The target was a putative thiol peroxidase from bacteria.

Target sequence: MTAPTKAPSAQVSSTTTQTDGYSTEPKILSVTPSLDTPVCDLQAHRFNDEAAQLPGDVVVMNVSMDLPFAINRFCLTGNVDHIKVLSDHRDGAFGLAYGVLIKELRLLARAIFVLDKNDVVRYVELVPEATTPPDYDAALGAARKLL

Starting nanobody, numbered sequentially along the chain: QVQLQESGGGLVAAGGSLRLSCAASGNISSIFVIGWYRQAPGKERELVASIFKVGLINYADSVKGRFTISRDNAKNTVYLAMASLKPEDTAVYYCAAAMRIRFVVGRQTPEDYDYWGQGTQVTVSS

The two are predicted to dock like this:
Amino acid sequence: MTAPTKAPSAQVSSTTTQTDGYSTEPKILSVTPSLDTPVCDLQAHRFNDEAAQLPGDVVVMNVSMDLPFAINRFCLTGNVDHIKVLSDHRDGAFGLAYGVLIKELRLLARAIFVLDKNDVVRYVELVPEATTPPDYDAALGAARKLL
Amino acid sequence: QVQLQESGGGLVAAGGSLRLSCAASGNISSIFVIGWYRQAPGKERELVASIFKVGLINYADSVKGRFTISRDNAKNTVYLAMASLKPEDTAVYYCAAAMRIRFVVGRQTPEDYDYWGQGTQVTVSS
């Protein structure tokens, strides 16, 4: 039996938030390159819909390098209000800490991290192809097992 | 194809230290996780530590606090620094690499790994 690894703390914007700032709940970190692409758009909307159906004990966060202004427009026009949509644009601190920053592009790789209430990583997926969606059911299943 | 070569094993007294190396070559950009496994005589292989491409690190409970996994990307080498060694750490240590992109962390099995090194013996004398 192996012990899971505690997730890094990382500062993200929409108001100088840290990823561990939602500290008492299991978390899904949904990482996308940019919400302005179809796969990322679908990823955010899929988690938004699924978050509405989860017990109130799971916090779902989308993290990308999009500017906060663009994120706000995306959430308002798409009625994305069940998940936190956060920006790593300022320093790339999340991308560096979680190992998902594509430095040459200043974009994040597509990835999912599921953290328990103690911020220990219990599930990880790194999607290698930009047009391939993540396995939503596996990620949601991993999160439900933490409740 | 990925090739893995372990080194650094040997005989050491209890309480001593060793550092194992796993040099990777071939199609290394596709590796998602490198893990260290060990197999004591008469036992099944068990995961000791793993390091993910994204920097996530995982340890077996039995070695937590004594062993440290690290990576030098310039040398394509993963290290296992072993301190405070005990006779029960005696085993053949294997480096393994996986290309699969999804893991339930803390429940990794040998079947999750695609490539394996030849192993290096670690013997801890009492």

All structures and outcomes here are model predictions, and experiments might show something different.

The first variant carried Arg102→Leu + Val105→Ala in the binder's CDR3 loop. Arg102 had formed salt bridges with target Glu125 and Asp135, while Val105 lay against target Pro4, Val121, Arg122 and Tyr123 and shared a backbone hydrogen bond with Arg122. The variant ranked lower than the starting design, which remained the parent sequence. It could not be placed reliably on the target, but lost charge pairing, reduced nonpolar contact or both may have been responsible.

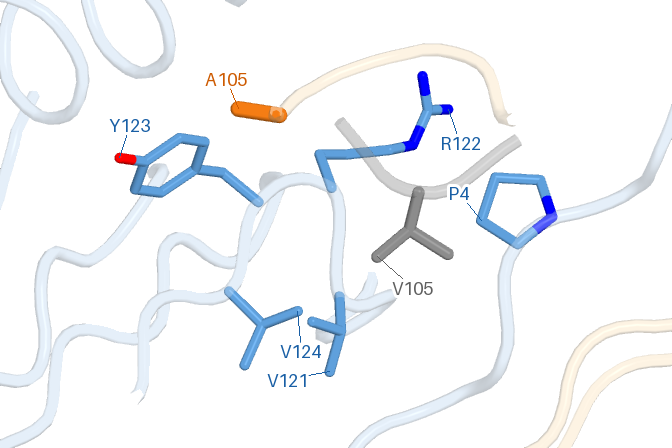
Val105→Ala laid onto the parent's pose near target Pro4 and Val121 to Val124, with the old side chain gray, the new one orange and target residues blue. These views use one predicted model apiece and draw its polar contacts as dashes; the text counts only contacts that most of the models share.

Phe32→Leu + Arg102→Gly replaced a CDR1 ring that rested on target Val124 and Leu126, together with the salt-bridging arginine. This pair was predicted to weaken binding. No dependable complex emerged. Leucine may have covered the nonpolar patch less well, and glycine both removed a charge and could have loosened the loop, but their effects could not be separated.

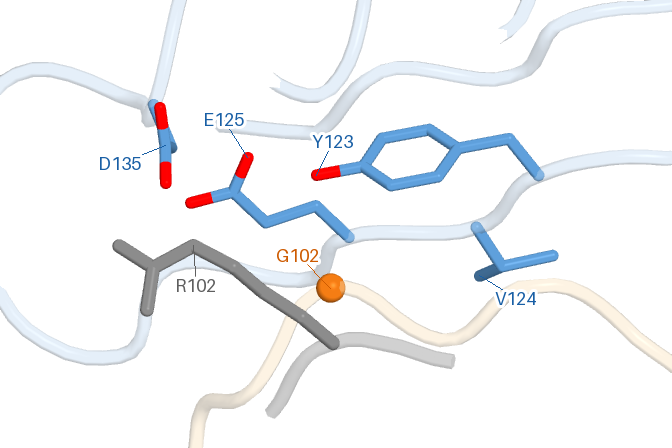
Arg102→Gly beside target Tyr123, Val124, Glu125 and Asp135.

Gly106→Glu put an acidic side chain at a CDR3 position that had only grazed target Thr2. The variant underperformed in silico, and its binding geometry was uncertain. So faint a contact hardly explained the result, although glycine may have mattered for its small size or backbone freedom.

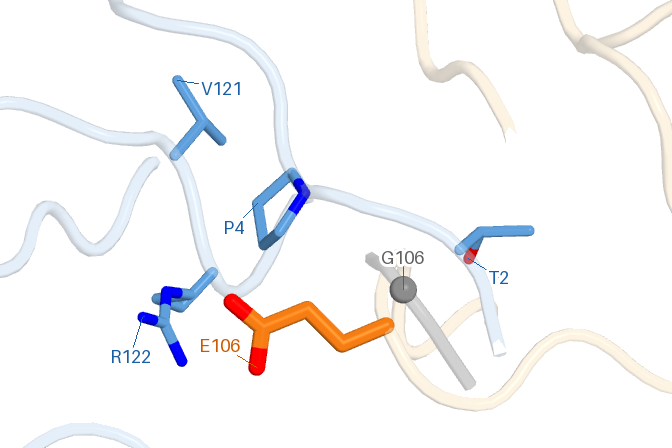
Gly106→Glu superimposed on the parent's pose, with target Thr2, Pro4, Val121 and Arg122.

In Ile57→Arg + Phe103→Tyr, both original residues had engaged the target through their main chains: Ile57 of CDR2 with target Thr5, and Phe103 of CDR3 with target Val124. The result was a poorer predicted binder with no trustworthy pose. Since either replacement could in principle make the same backbone bond, those contacts offered no clear explanation.

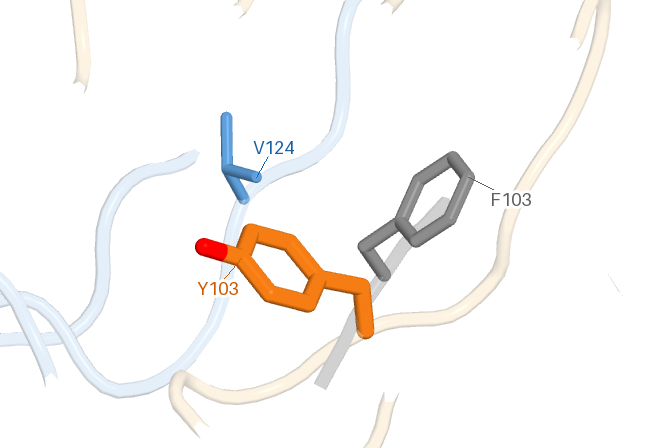
Phe103→Tyr laid onto the parent's pose next to target Val124.

Asn58→Gly removed the side chain of a CDR2 residue that had hydrogen-bonded to target Thr2. It ranked below the parent sequence. The new contacts could not be established, but a looser hold on the target's N-terminal segment, or a more flexible CDR2, was a plausible cause.

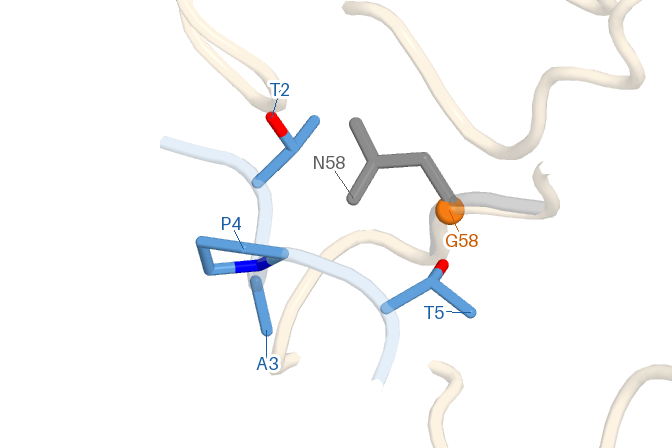
Asn58→Gly overlaid on the parent's pose, alongside target Thr2 to Thr5.

Phe103→Tyr was then tried alone, at the position whose backbone paired with target Val124. The change was predicted to weaken binding and left the complex poorly defined. Tyrosine differs from phenylalanine only by a hydroxyl, which suggested that extra polarity or length at the ring's tip was unwelcome.

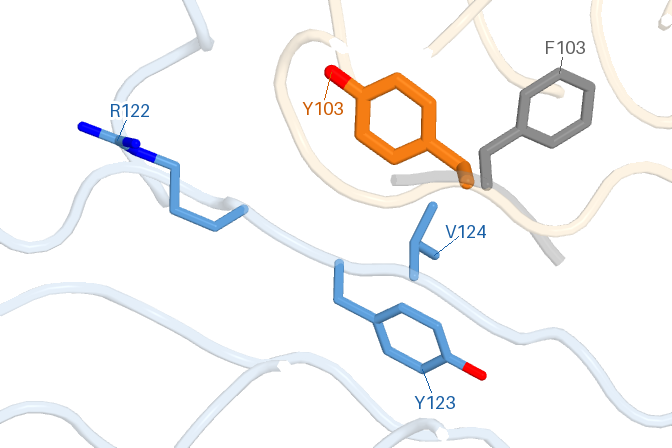
Phe103→Tyr on the parent's pose, with target Arg122, Tyr123 and Val124.

Tyr59→Ser exchanged a large aromatic residue in CDR2 for a small polar one, where the main chain had bonded to that of target Ala3. This variant ranked higher and became the parent sequence. Ser59 kept the same backbone bond, so the ring was apparently dispensable, though the contacts at this position did not explain the gain.

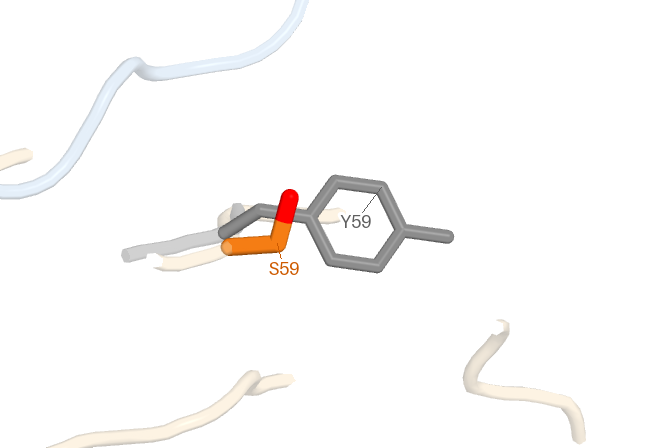
Tyr59→Ser in the binder, with no target residue near enough to be drawn.

Gly106→Glu was next made in the Ser59 background, where the glycine's backbone formed a hydrogen bond with target Thr2. It ranked far lower, and no reliable arrangement was found. Taken with the earlier glutamate variant, this suggested that the loop had little tolerance for a bulky, charged group near the target's N-terminus.

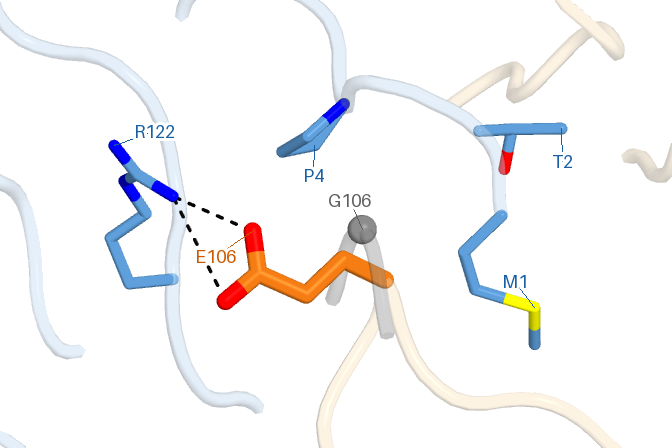
Gly106→Glu near target Met1, Thr2, Pro4 and Arg122.

Ile101→Ala trimmed a CDR3 residue that had touched target Pro128 and paired its backbone with target Leu126. The variant underperformed the parent sequence in silico. Its placement was unresolved, but alanine would probably have fallen short of the proline, with nothing in this background to make up the loss.

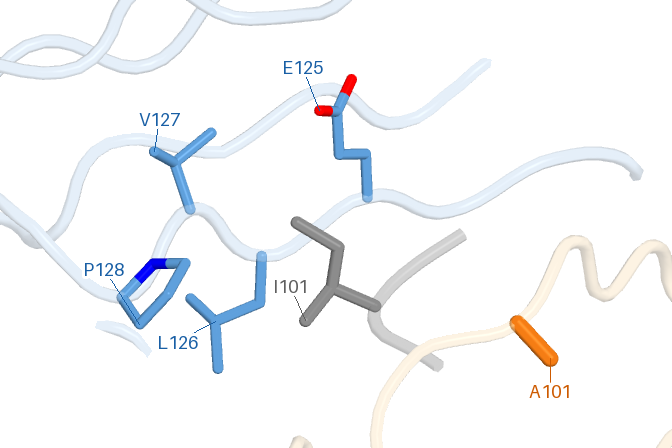
Ile101→Ala superimposed on the parent's pose, beside target Glu125 to Pro128.

Arg102→Ser shortened the side chain that, in this parent, lay along target Tyr123 and formed salt bridges with Glu125 and Asp135. A much poorer predicted binder resulted, without a well-defined complex. As in the leucine and glycine variants, the positive charge was gone, and the loop as it then stood may have depended on its attraction to the acidic patch.

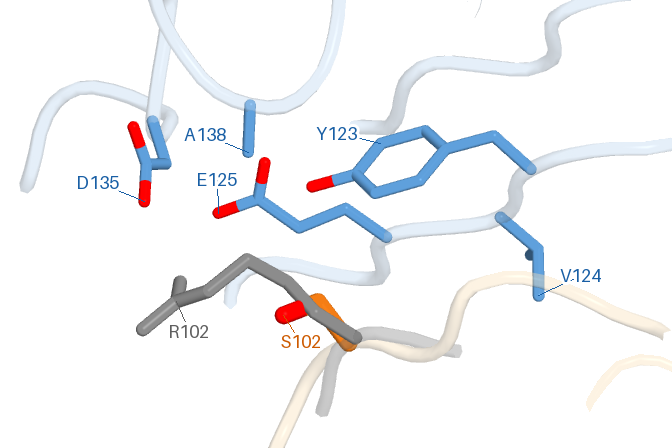
Arg102→Ser with target Tyr123, Glu125, Asp135 and Ala138.

Leu56→Trp enlarged a CDR2 side chain that had been in contact with target Val121. The change was predicted to weaken binding greatly. Although the new pose was too uncertain to interpret, a rigid indole may simply have been too large for the space that leucine occupied.

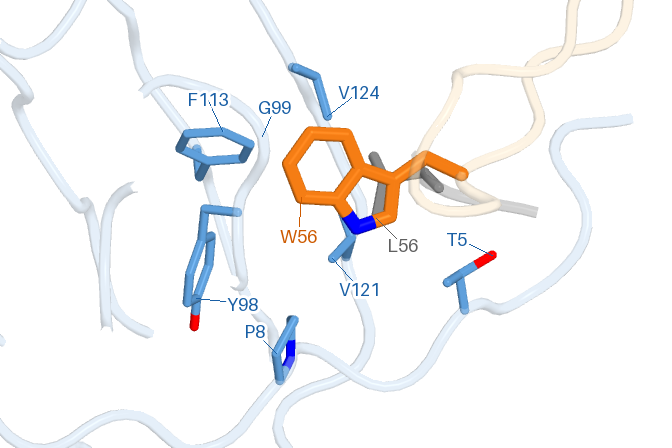
Leu56→Trp among target Thr5, Pro8, Tyr98, Phe113 and Val121.

Ile101→Ala + Phe103→Met altered the residues whose backbones paired with target Leu126 and Val124, respectively, with the isoleucine also reaching Pro128. The combination outperformed the parent sequence in silico, and both changes were carried forward. The backbone bonds persisted, while the Pro128 contact disappeared. Because Ile101→Ala alone had ranked lower against the same parent, methionine appeared to make the difference, at least alongside Ala101. Its flexible, nonpolar chain may have let the loop settle more easily than an aromatic ring did, although it gained no contact that would confirm this.

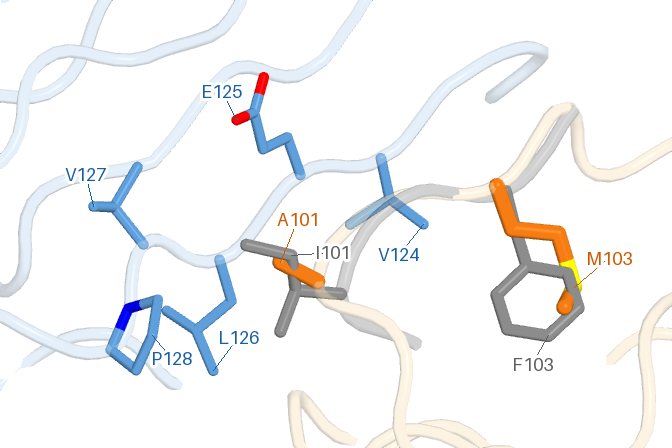
Ile101→Ala + Phe103→Met opposite target Val124 to Pro128.

Arg102→Ser + Thr109→Pro came next. Arg102 still lay against target Tyr123 and paired with Glu125 and Asp135, whereas Thr109, farther along CDR3, had no persistent contact with the target. The variant was a better predicted binder and took over as the parent sequence. The salt bridges were lost, but Ser102 hydrogen-bonded to target Tyr123 and nestled against it and Glu125. Pro109 made no lasting contact.

Serine at position 102 had ranked far lower on its own in an earlier parent, so its surroundings evidently mattered. Proline may have stiffened the loop in a useful shape, or Ala101 and Met103 may have reduced the need for arginine. Neither of the new changes could be credited separately.

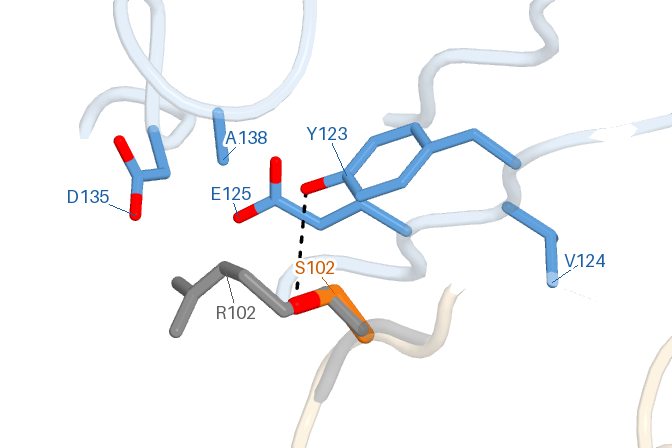
Arg102→Ser facing target Tyr123, Val124, Glu125 and Asp135.

Phe52→Tyr added a hydroxyl to a CDR2 ring that sat against target Val124. This variant ranked far below the parent sequence and could not be positioned with confidence. A likely reason was the cost of burying a polar group against a valine side chain, which offers no hydrogen-bonding partner.

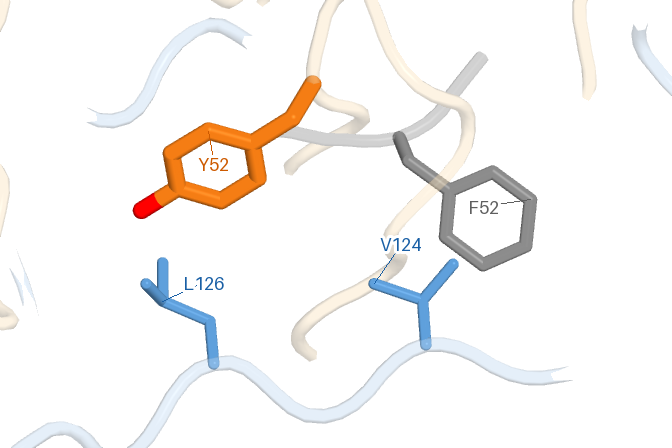
Phe52→Tyr next to target Val124 and Leu126.

Leu56→Ile + Ala101→Gly changed a residue touching target Thr5 and Val121 and another whose backbone bonded to target Leu126. Together they were predicted to weaken binding. Ile56 retained Val121 but met target Pro8 in place of Thr5, and Gly101 kept the backbone bond. The neighboring binder residue Ser102, however, lost its hydrogen bond to target Tyr123. Added flexibility from glycine or a shift caused by isoleucine's different branching could have disturbed the fit.

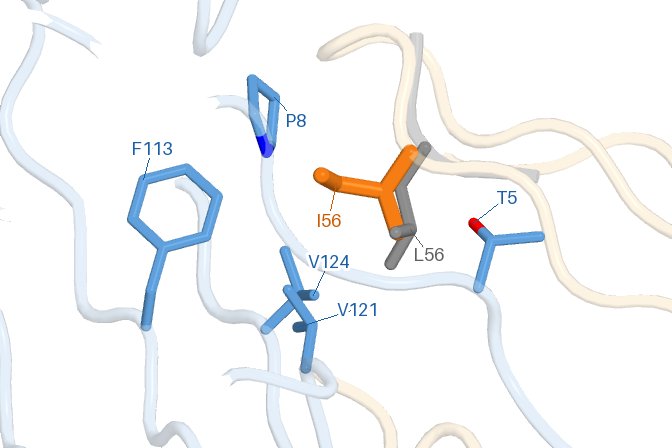
Leu56→Ile with target Thr5, Pro8, Phe113, Val121 and Val124.

Phe32→Met + Ser59→Asn replaced the ring covering target Val124 and Leu126, along with a serine that by then only brushed target Thr5. The variant underperformed by a wide margin in silico, and its contacts could not be assigned. Loss of the flat aromatic surface would fit both this result and the earlier Leu32 variant, but position 32 was never changed alone.

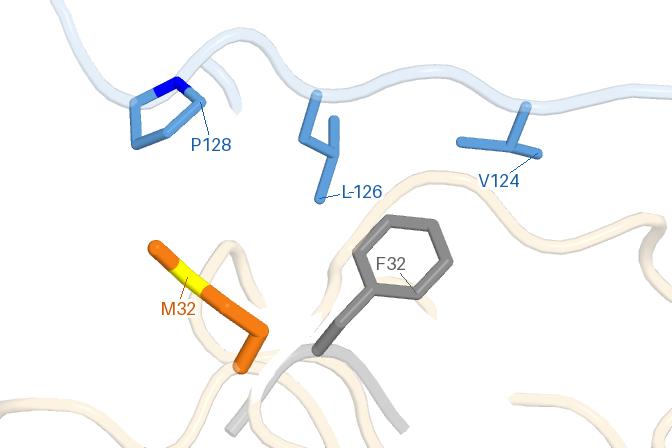
Phe32→Met near target Val124, Leu126 and Pro128.

The best design overall carried Tyr59→Ser + Ile101→Ala + Arg102→Ser + Phe103→Met + Thr109→Pro. It ranked far higher than the starting nanobody, and its interface was predicted with moderate confidence.

Final sequence: QVQLQESGGGLVAAGGSLRLSCAASGNISSIFVIGWYRQAPGKERELVASIFKVGLINSADSVKGRFTISRDNAKNTVYLAMASLKPEDTAVYYCAAAMRASMVVGRQPPEDYDYWGQGTQVTVSS

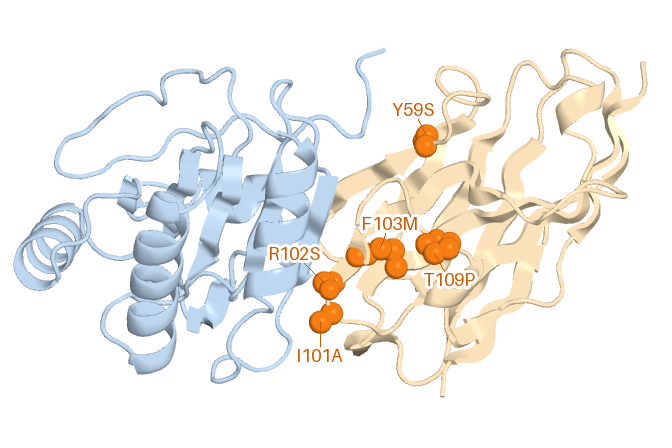
The whole final complex, with the target pale blue, the binder pale orange and the side chains that differ from the start shown as orange spheres.

Against this target, the predictions favored a CDR3 that ran along the strand from Arg122 to Leu126, with binder positions 101, 103 and 105 making backbone hydrogen bonds to target Leu126, Val124 and Arg122, respectively. Alanine served at 101 when accompanied by methionine at 103, and valine at 105 supplied nonpolar contact with target Val121 to Tyr123. Position 102 fared best with a polar partner for the target: arginine for Glu125 and Asp135 in the original loop, or serine for Tyr123 once Ala101, Met103 and Pro109 were present.

Beside this backbone pairing, the favored binder covered target Phe113, Val121, Val124 and Leu126 with hydrophobic side chains, namely phenylalanines at 32 and 52, valine at 54 and leucine at 56. Binder Lys53 also leaned on target Leu126, the backbone of Ile57 held target Thr5, and a small serine sufficed at 59. The predictions argued against adding ring hydroxyls at binder positions 52 or 103, and against tryptophan at 56, glycine at 58 or glutamate at 106. They also disfavored trimming 101 or 102 in isolation, even though both changes belonged to the highest-ranking combination.